Student: The target is an archaeal ArnR1-like winged helix-turn-helix domain-containing protein.

Target sequence: MSDIGIVLSNPLRAKIFKAICEGEDPENVAKRARIPTLLLKREIDFLIEKGIIELSDNRYVPTEKGRKIYESIEW

Starting minibinder: QGLSAAEEAFLTEEYMLNFIILYKTLSKSPGSDEAMAEAYDIFYQGMKDDGYTDKQAERVLRKGKRLVRKLLAAAKQ

Structure prediction before any mutation:
Amino acid sequence: MSDIGIVLSNPLRAKIFKAICEGEDPENVAKRARIPTLLLKREIDFLIEKGIIELSDNRYVPTEKGRKIYESIEW
Amino acid sequence: QGLSAAEEAFLTEEYMLNFIILYKTLSKSPGSDEAMAEAYDIFYQGMKDDGYTDKQAERVLRKGKRLVRKLLAAAKQ
């Protein structure tokens, strides 16, 4: 399955990913969308495992792979 | 799946909207049947990987396809 499909086929994942790429704290998105903390942690861990985001300077940021995915999506 | 009924209902609309985004991303021209079929297959597999039943995935995708068709019809005006 393509990386774009991996991100977009799960709405929580898509919201979290979009927020991270746009420099927003994913916890703010989770609070706004009423996403339980356990689900937020699961989706962040998944995106890290896929090499789409990473933890840098105590913040989640997109990897180069993640930036390419974000730029390819017609939001 | 592990989601409550309320969480599932909330996510159903979000799945439909994300299907539209996927279709737009894959489509090189309005009304592309190839992009629709590809978006359908990708999204269906993603929902199955997330633990949704065939019926749940088919319901979301039927609504998503219908909404894409409505948006395409409106854009022609």

All structures and binding outcomes here come from prediction, not measurement.

Before I order the first trial, glycine 46 to aspartate, does it hurt binding?

Tutor: Yes, predicted binding suffers. Gly46, in the binder's second helix, just grazes target Met1 and Ser9. The aspartate version has no reliable pose, so it is only an inference that a larger, charged residue fits badly there. The starting design stays as the template, our best so far.

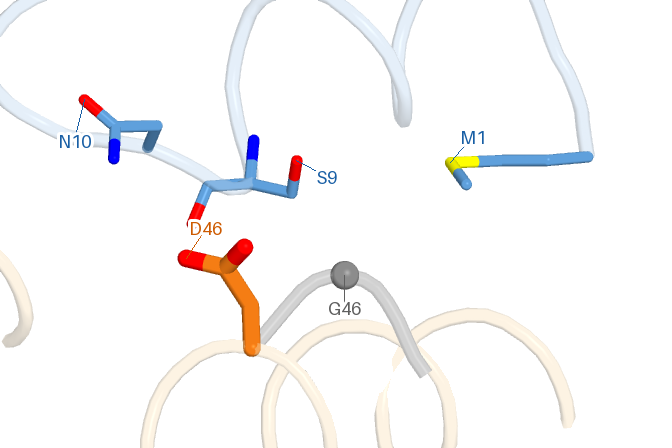
Glycine 46 to aspartate, with the old residue gray, the new one orange, and target Met1, Ser9 and Asn10 blue. Each close-up shows one of several predicted models, with close polar atoms joined by dashes; a bond that most other predictions lack is treated as absent in the text.

Student: Would isoleucine 42 to phenylalanine be considered affinity-maturing?

Tutor: No, it erodes predicted affinity. Ile42, in the binder's second helix, rests against target Met1 and Gly5, while phenylalanine keeps only Met1. The ring may fit that surface less well. Elsewhere, binder Asp50 gains a salt bridge to target Arg42 but nears the like-charged Glu43 beside it.

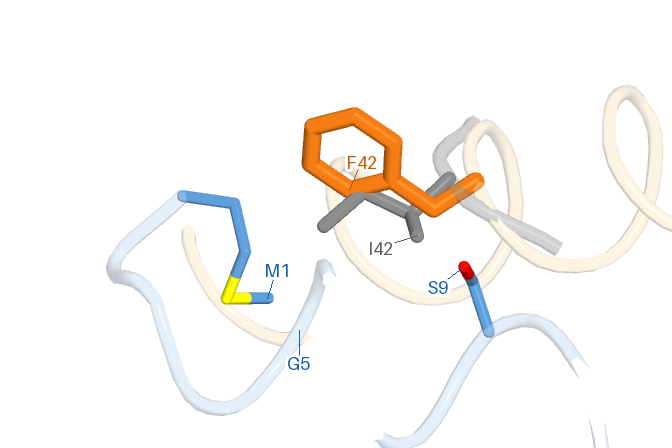
Isoleucine 42 to phenylalanine, with the old binder overlaid on the new pose near target Met1, Gly5 and Ser9.

Student: Is binding impaired by asparagine 18 to threonine?

Tutor: Not at all; it's predicted to be enhanced. In the binder's first helix, Asn18 hydrogen-bonds to the backbone of target Leu8. Threonine instead nestles against target Leu8 and Pro11, and its methyl group probably suits that nonpolar patch better than an amide does. This replacement enters the template.

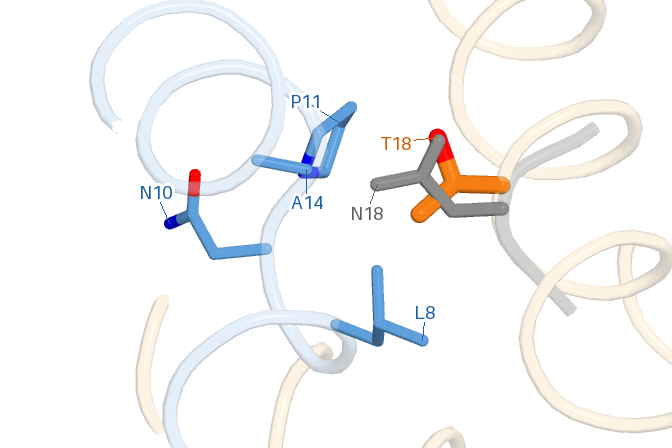
Asparagine 18 to threonine, with target Leu8, Asn10, Pro11 and Ala14.

Student: I'm thinking about isoleucine 42 to leucine. Worth it?

Tutor: Probably not; binding is predicted to fall. Leucine holds target Gly5 but loses Met1, although binder Lys28 picks up contact with target Glu74. Like phenylalanine, it keeps only part of isoleucine's footprint, suggesting that shape matters here as well as hydrophobicity.

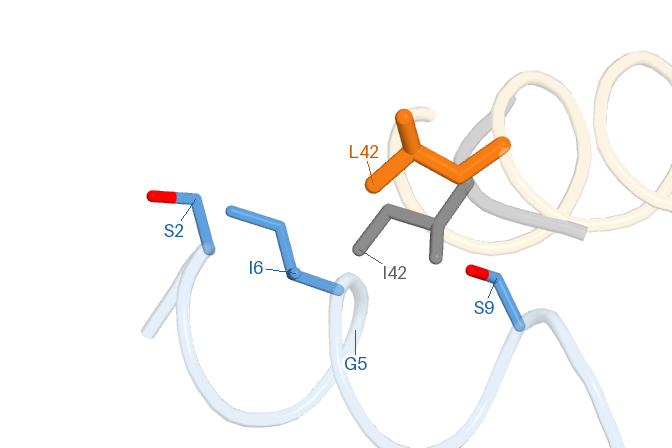
Isoleucine 42 to leucine, with the old binder overlaid on the new pose near target Gly5, Ile6 and Ser9.

Student: What's the effect of glutamate 14 to asparagine?

Tutor: Negative, by prediction. Glu14, in the binder's first helix, touches target Pro11 and forms a salt bridge with target Lys15. Asparagine keeps the proline contact but offers the lysine only a hydrogen bond, so the lost charge attraction is the likely cost.

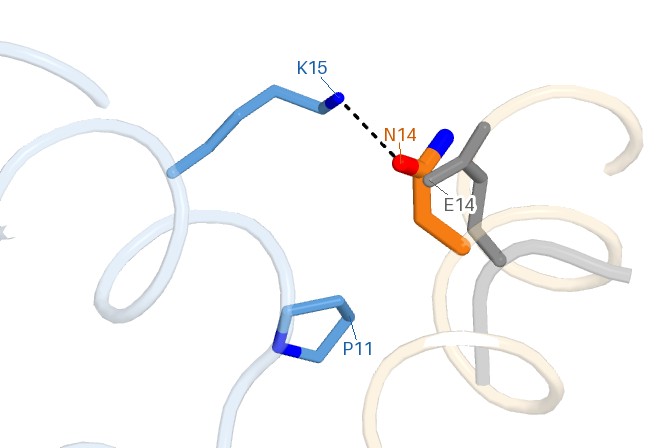
Glutamate 14 to asparagine, with target Pro11 and Lys15.

Student: Before I order glutamate 14 to tyrosine, does it hurt binding?

Tutor: Yes, modelled binding suffers. Tyrosine lies against target Pro11 and Leu12 but gives up the bridge to Lys15. Added nonpolar contact apparently cannot make up for that charge pair, and the template keeps glutamate.

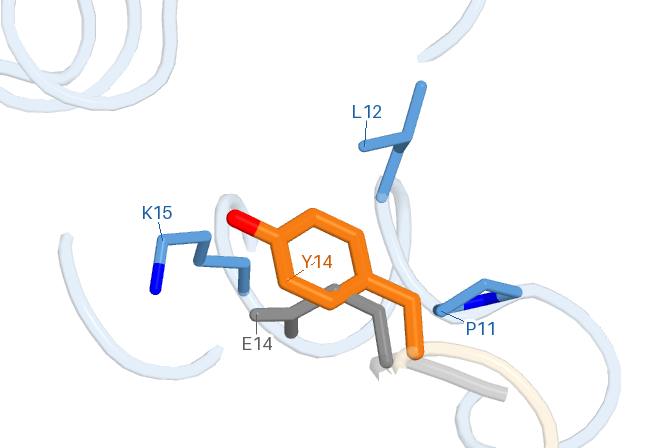
Glutamate 14 to tyrosine, with target Pro11, Leu12 and Lys15.

Student: Would aspartate 50 to glutamate count as affinity-maturing?

Tutor: Yes, it matures predicted affinity. Asp50, in the binder's second helix, hydrogen-bonds to target Asn10. Glutamate, one carbon longer, keeps that bond and adds a salt bridge to target Arg42, which seems to outweigh approaching the target's negative Glu43. The template now carries Thr18 and Glu50.

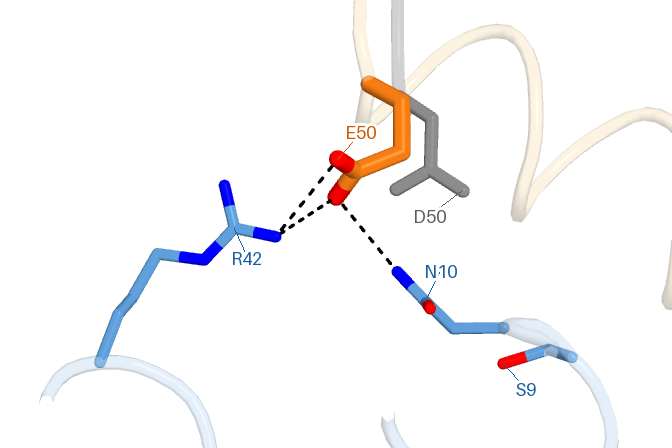
Aspartate 50 to glutamate, with target Ser9, Asn10 and Arg42.

Student: Is binding impaired by alanine 9 to glutamate?

Tutor: No, it's predicted to be preserved. Neither residue makes lasting contact with the target from this spot in the binder's first helix. The template is unchanged.

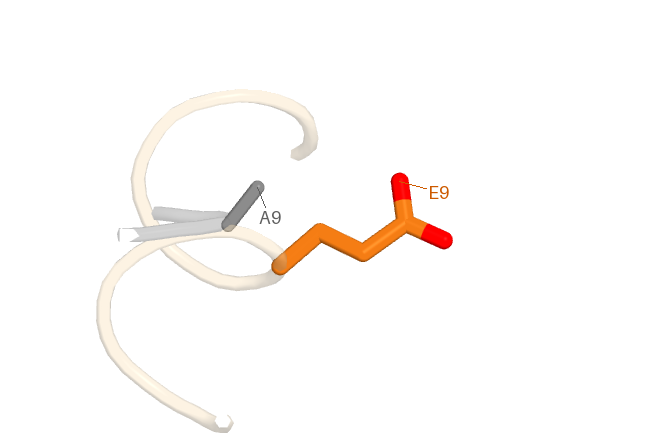
Alanine 9 to glutamate, with no target residue close enough to draw.

Student: What about serine 32 to alanine? Is that worthwhile?

Tutor: Probably not; binding is predicted to fall sharply. Neither residue engages the target steadily from this binder loop, yet the interface shifts. Binder Thr18 loses target Leu8, binder Ile42 loses target Met1, and binder Lys24 loses a hydrogen bond to the backbone of target Glu74. Binder Tyr15 gains one to the backbone of target Ser9. Perhaps the serine hydroxyl steadies the loop and thereby positions the helices.

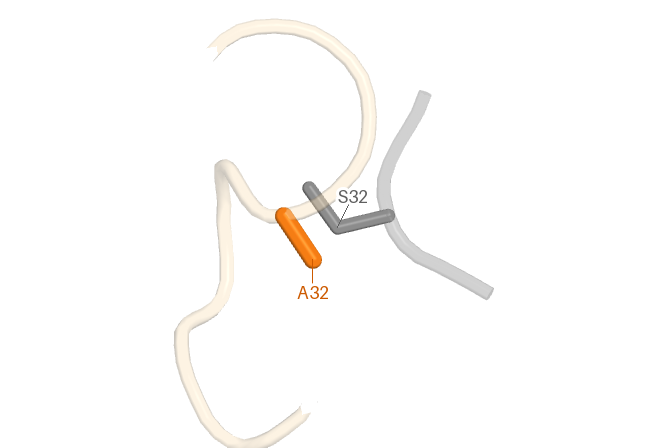
Serine 32 to alanine, with the old binder overlaid on the new pose and no target residue nearby.

Student: How does glutamate 50 to leucine affect binding?

Tutor: Negatively, as modelled. Leucine touches target Asn10 but can form neither the hydrogen bond to it nor the bridge to Arg42. Binder Leu11 gains contact with target Leu12, and binder Tyr15 bonds to the backbone of target Ser9. Those gains, plus relief from target Glu43, apparently fall short.

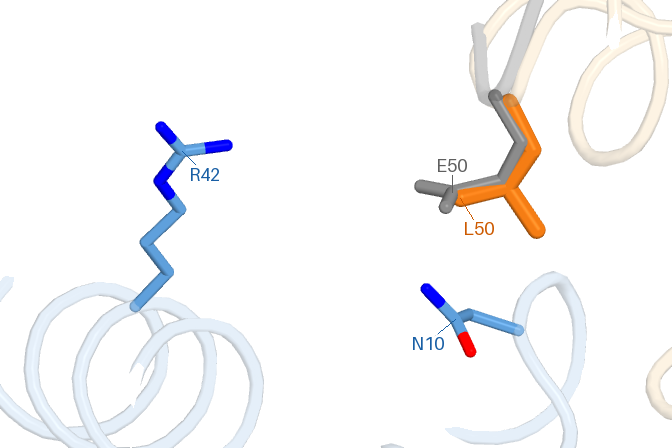
Glutamate 50 to leucine, with target Asn10 and Arg42.

Student: Before glutamate 58 to lysine goes on the order sheet, does it hurt binding?

Tutor: No, it's predicted to be essentially neutral. This site in the binder's third helix has no stable target contact with either charge. The template keeps glutamate.

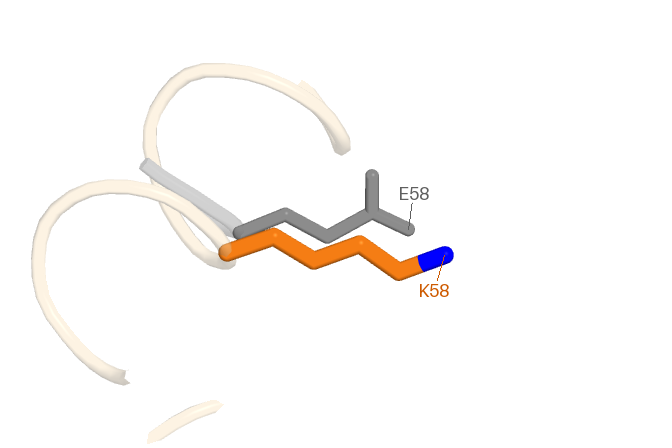
Glutamate 58 to lysine, with no target residue close enough to draw.

Student: Would phenylalanine 43 to glycine be an affinity-maturing replacement?

Tutor: Yes, computed affinity improves. Phe43, in the binder's second helix, only brushes target Leu8 and Ser9 in the template, and glycine makes no persistent contact. The contacts don't explain the gain, though removing bulk might let the helix settle better. Gly43 joins the template.

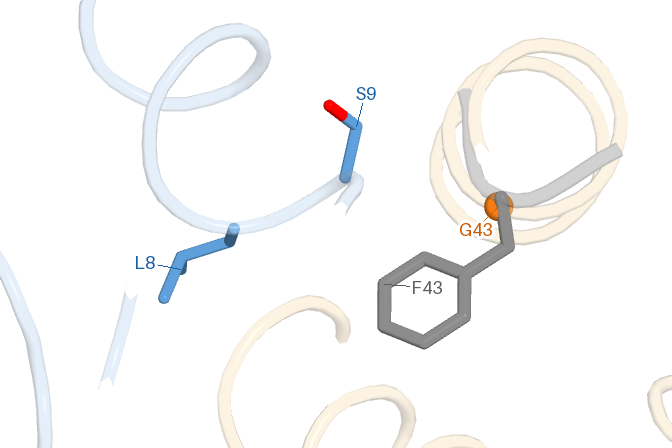
Phenylalanine 43 to glycine, with target Leu8 and Ser9.

Student: On this template, is binding impaired by serine 32 to alanine?

Tutor: Yes, it's predicted to be severely impaired. Again, neither loop residue holds a target contact. Binder Glu14, Ile42 and Gln45 lose their packing against target Lys15, Gly5 and Met1, respectively. Meanwhile, binder Phe19 and Ala39 meet target Ser9, and binder Ile42 meets target Ile6. Both trials suggest that the serine shapes the interface indirectly, and it stays.

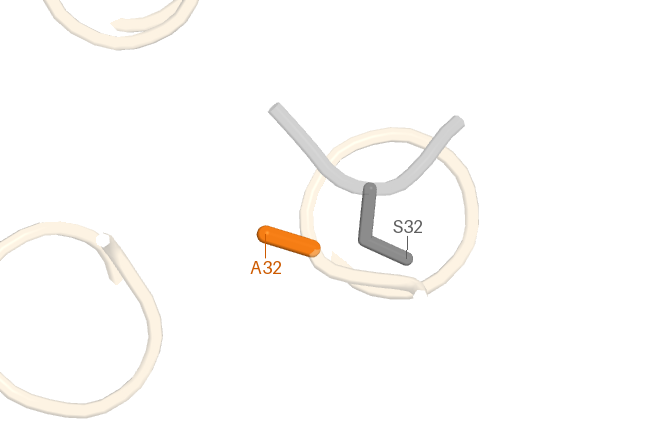
Serine 32 to alanine, with the old binder superimposed on the new pose and no target residue nearby.

Student: I'm considering lysine 48 to arginine. Worth it?

Tutor: Not for binding; little change is expected. Both residues are positive, and neither engages the target consistently from this part of the binder's second helix. The template keeps lysine.

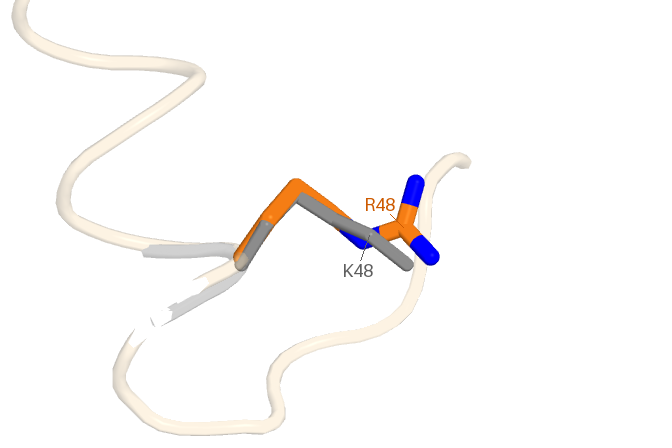
Lysine 48 to arginine, with no target residue close enough to draw.

Student: What's the effect of glutamate 50 to aspartate?

Tutor: Negative, the prediction says. Aspartate retains the hydrogen bond to target Asn10 and avoids Glu43, but loses the bridge to Arg42. This reversal supports the idea that the position needs reach as well as charge, and the template keeps glutamate.

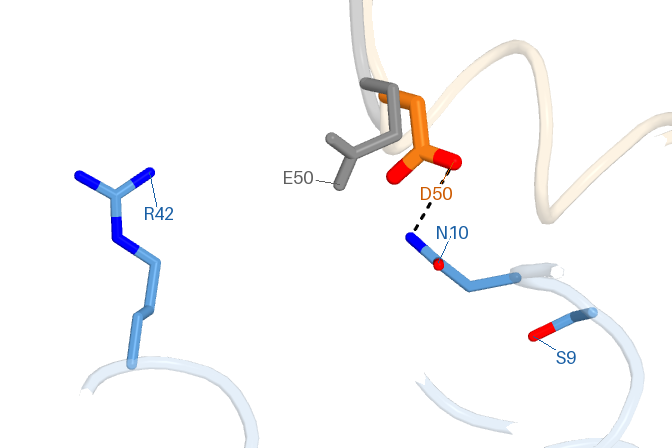
Glutamate 50 to aspartate, with target Ser9, Asn10 and Arg42.

Student: Before I order glutamate 58 to lysine on the current template, does it hurt binding?

Tutor: No, predicted binding is about the same. As before, neither third-helix residue has a steady partner on the target, and the replacement isn't carried forward.

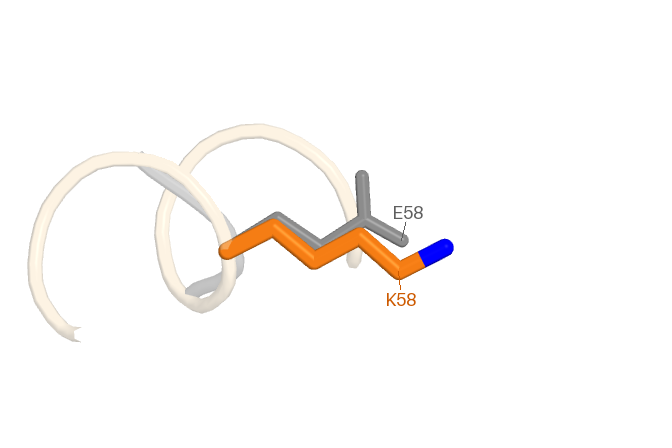
Glutamate 58 to lysine, with no target residue in drawing range.

Student: Which design is best overall?

Tutor: The template combining asparagine 18 to threonine, phenylalanine 43 to glycine and aspartate 50 to glutamate. It is predicted to bind far better than the starting design, with a confidently modelled interface.

Its sequence is: QGLSAAEEAFLTEEYMLTFIILYKTLSKSPGSDEAMAEAYDIGYQGMKDEGYTDKQAERVLRKGKRLVRKLLAAAKQ

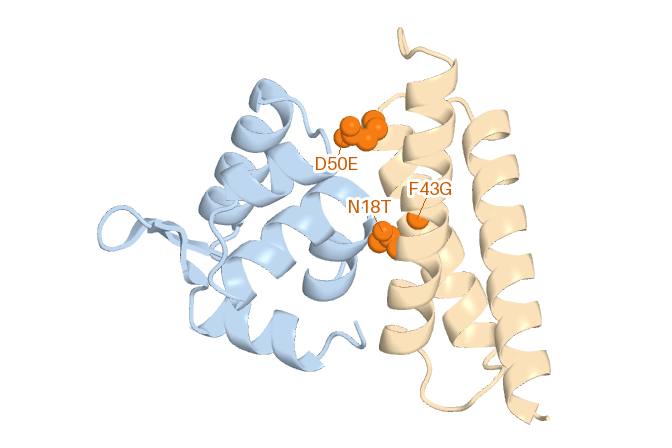
The final complex, with the target pale blue, the binder pale orange, and binder replacements Thr18, Gly43 and Glu50 as orange spheres.

Student: So what does this target want from a binder?

Tutor: The predictions favor nonpolar packing around target Leu8 and Pro11, supplied by the binder's first helix through Tyr15, Thr18, Ile21 and Leu22. At position 18, threonine's packing is preferred to asparagine's hydrogen bond. Binder Lys24 and Thr25 bond to the backbone of target Trp75 and Glu74, respectively, though no trial varies them.

They also favor two acidic binder residues: Glu14 for target Lys15, and Glu50, long enough to reach both target Asn10 and Arg42. In the binder's second helix, they prefer isoleucine at 42, spanning target Met1 and Gly5, and glycine at 43 and 46.

They argue against neutralizing either acid, shortening Glu50, or putting leucine or phenylalanine at 42 or aspartate at 46. The replacements at binder positions 9, 48 and 58 make little difference, but lacking target contact doesn't make a residue expendable: exchanging the binder's loop Ser32 for alanine brings the largest predicted losses.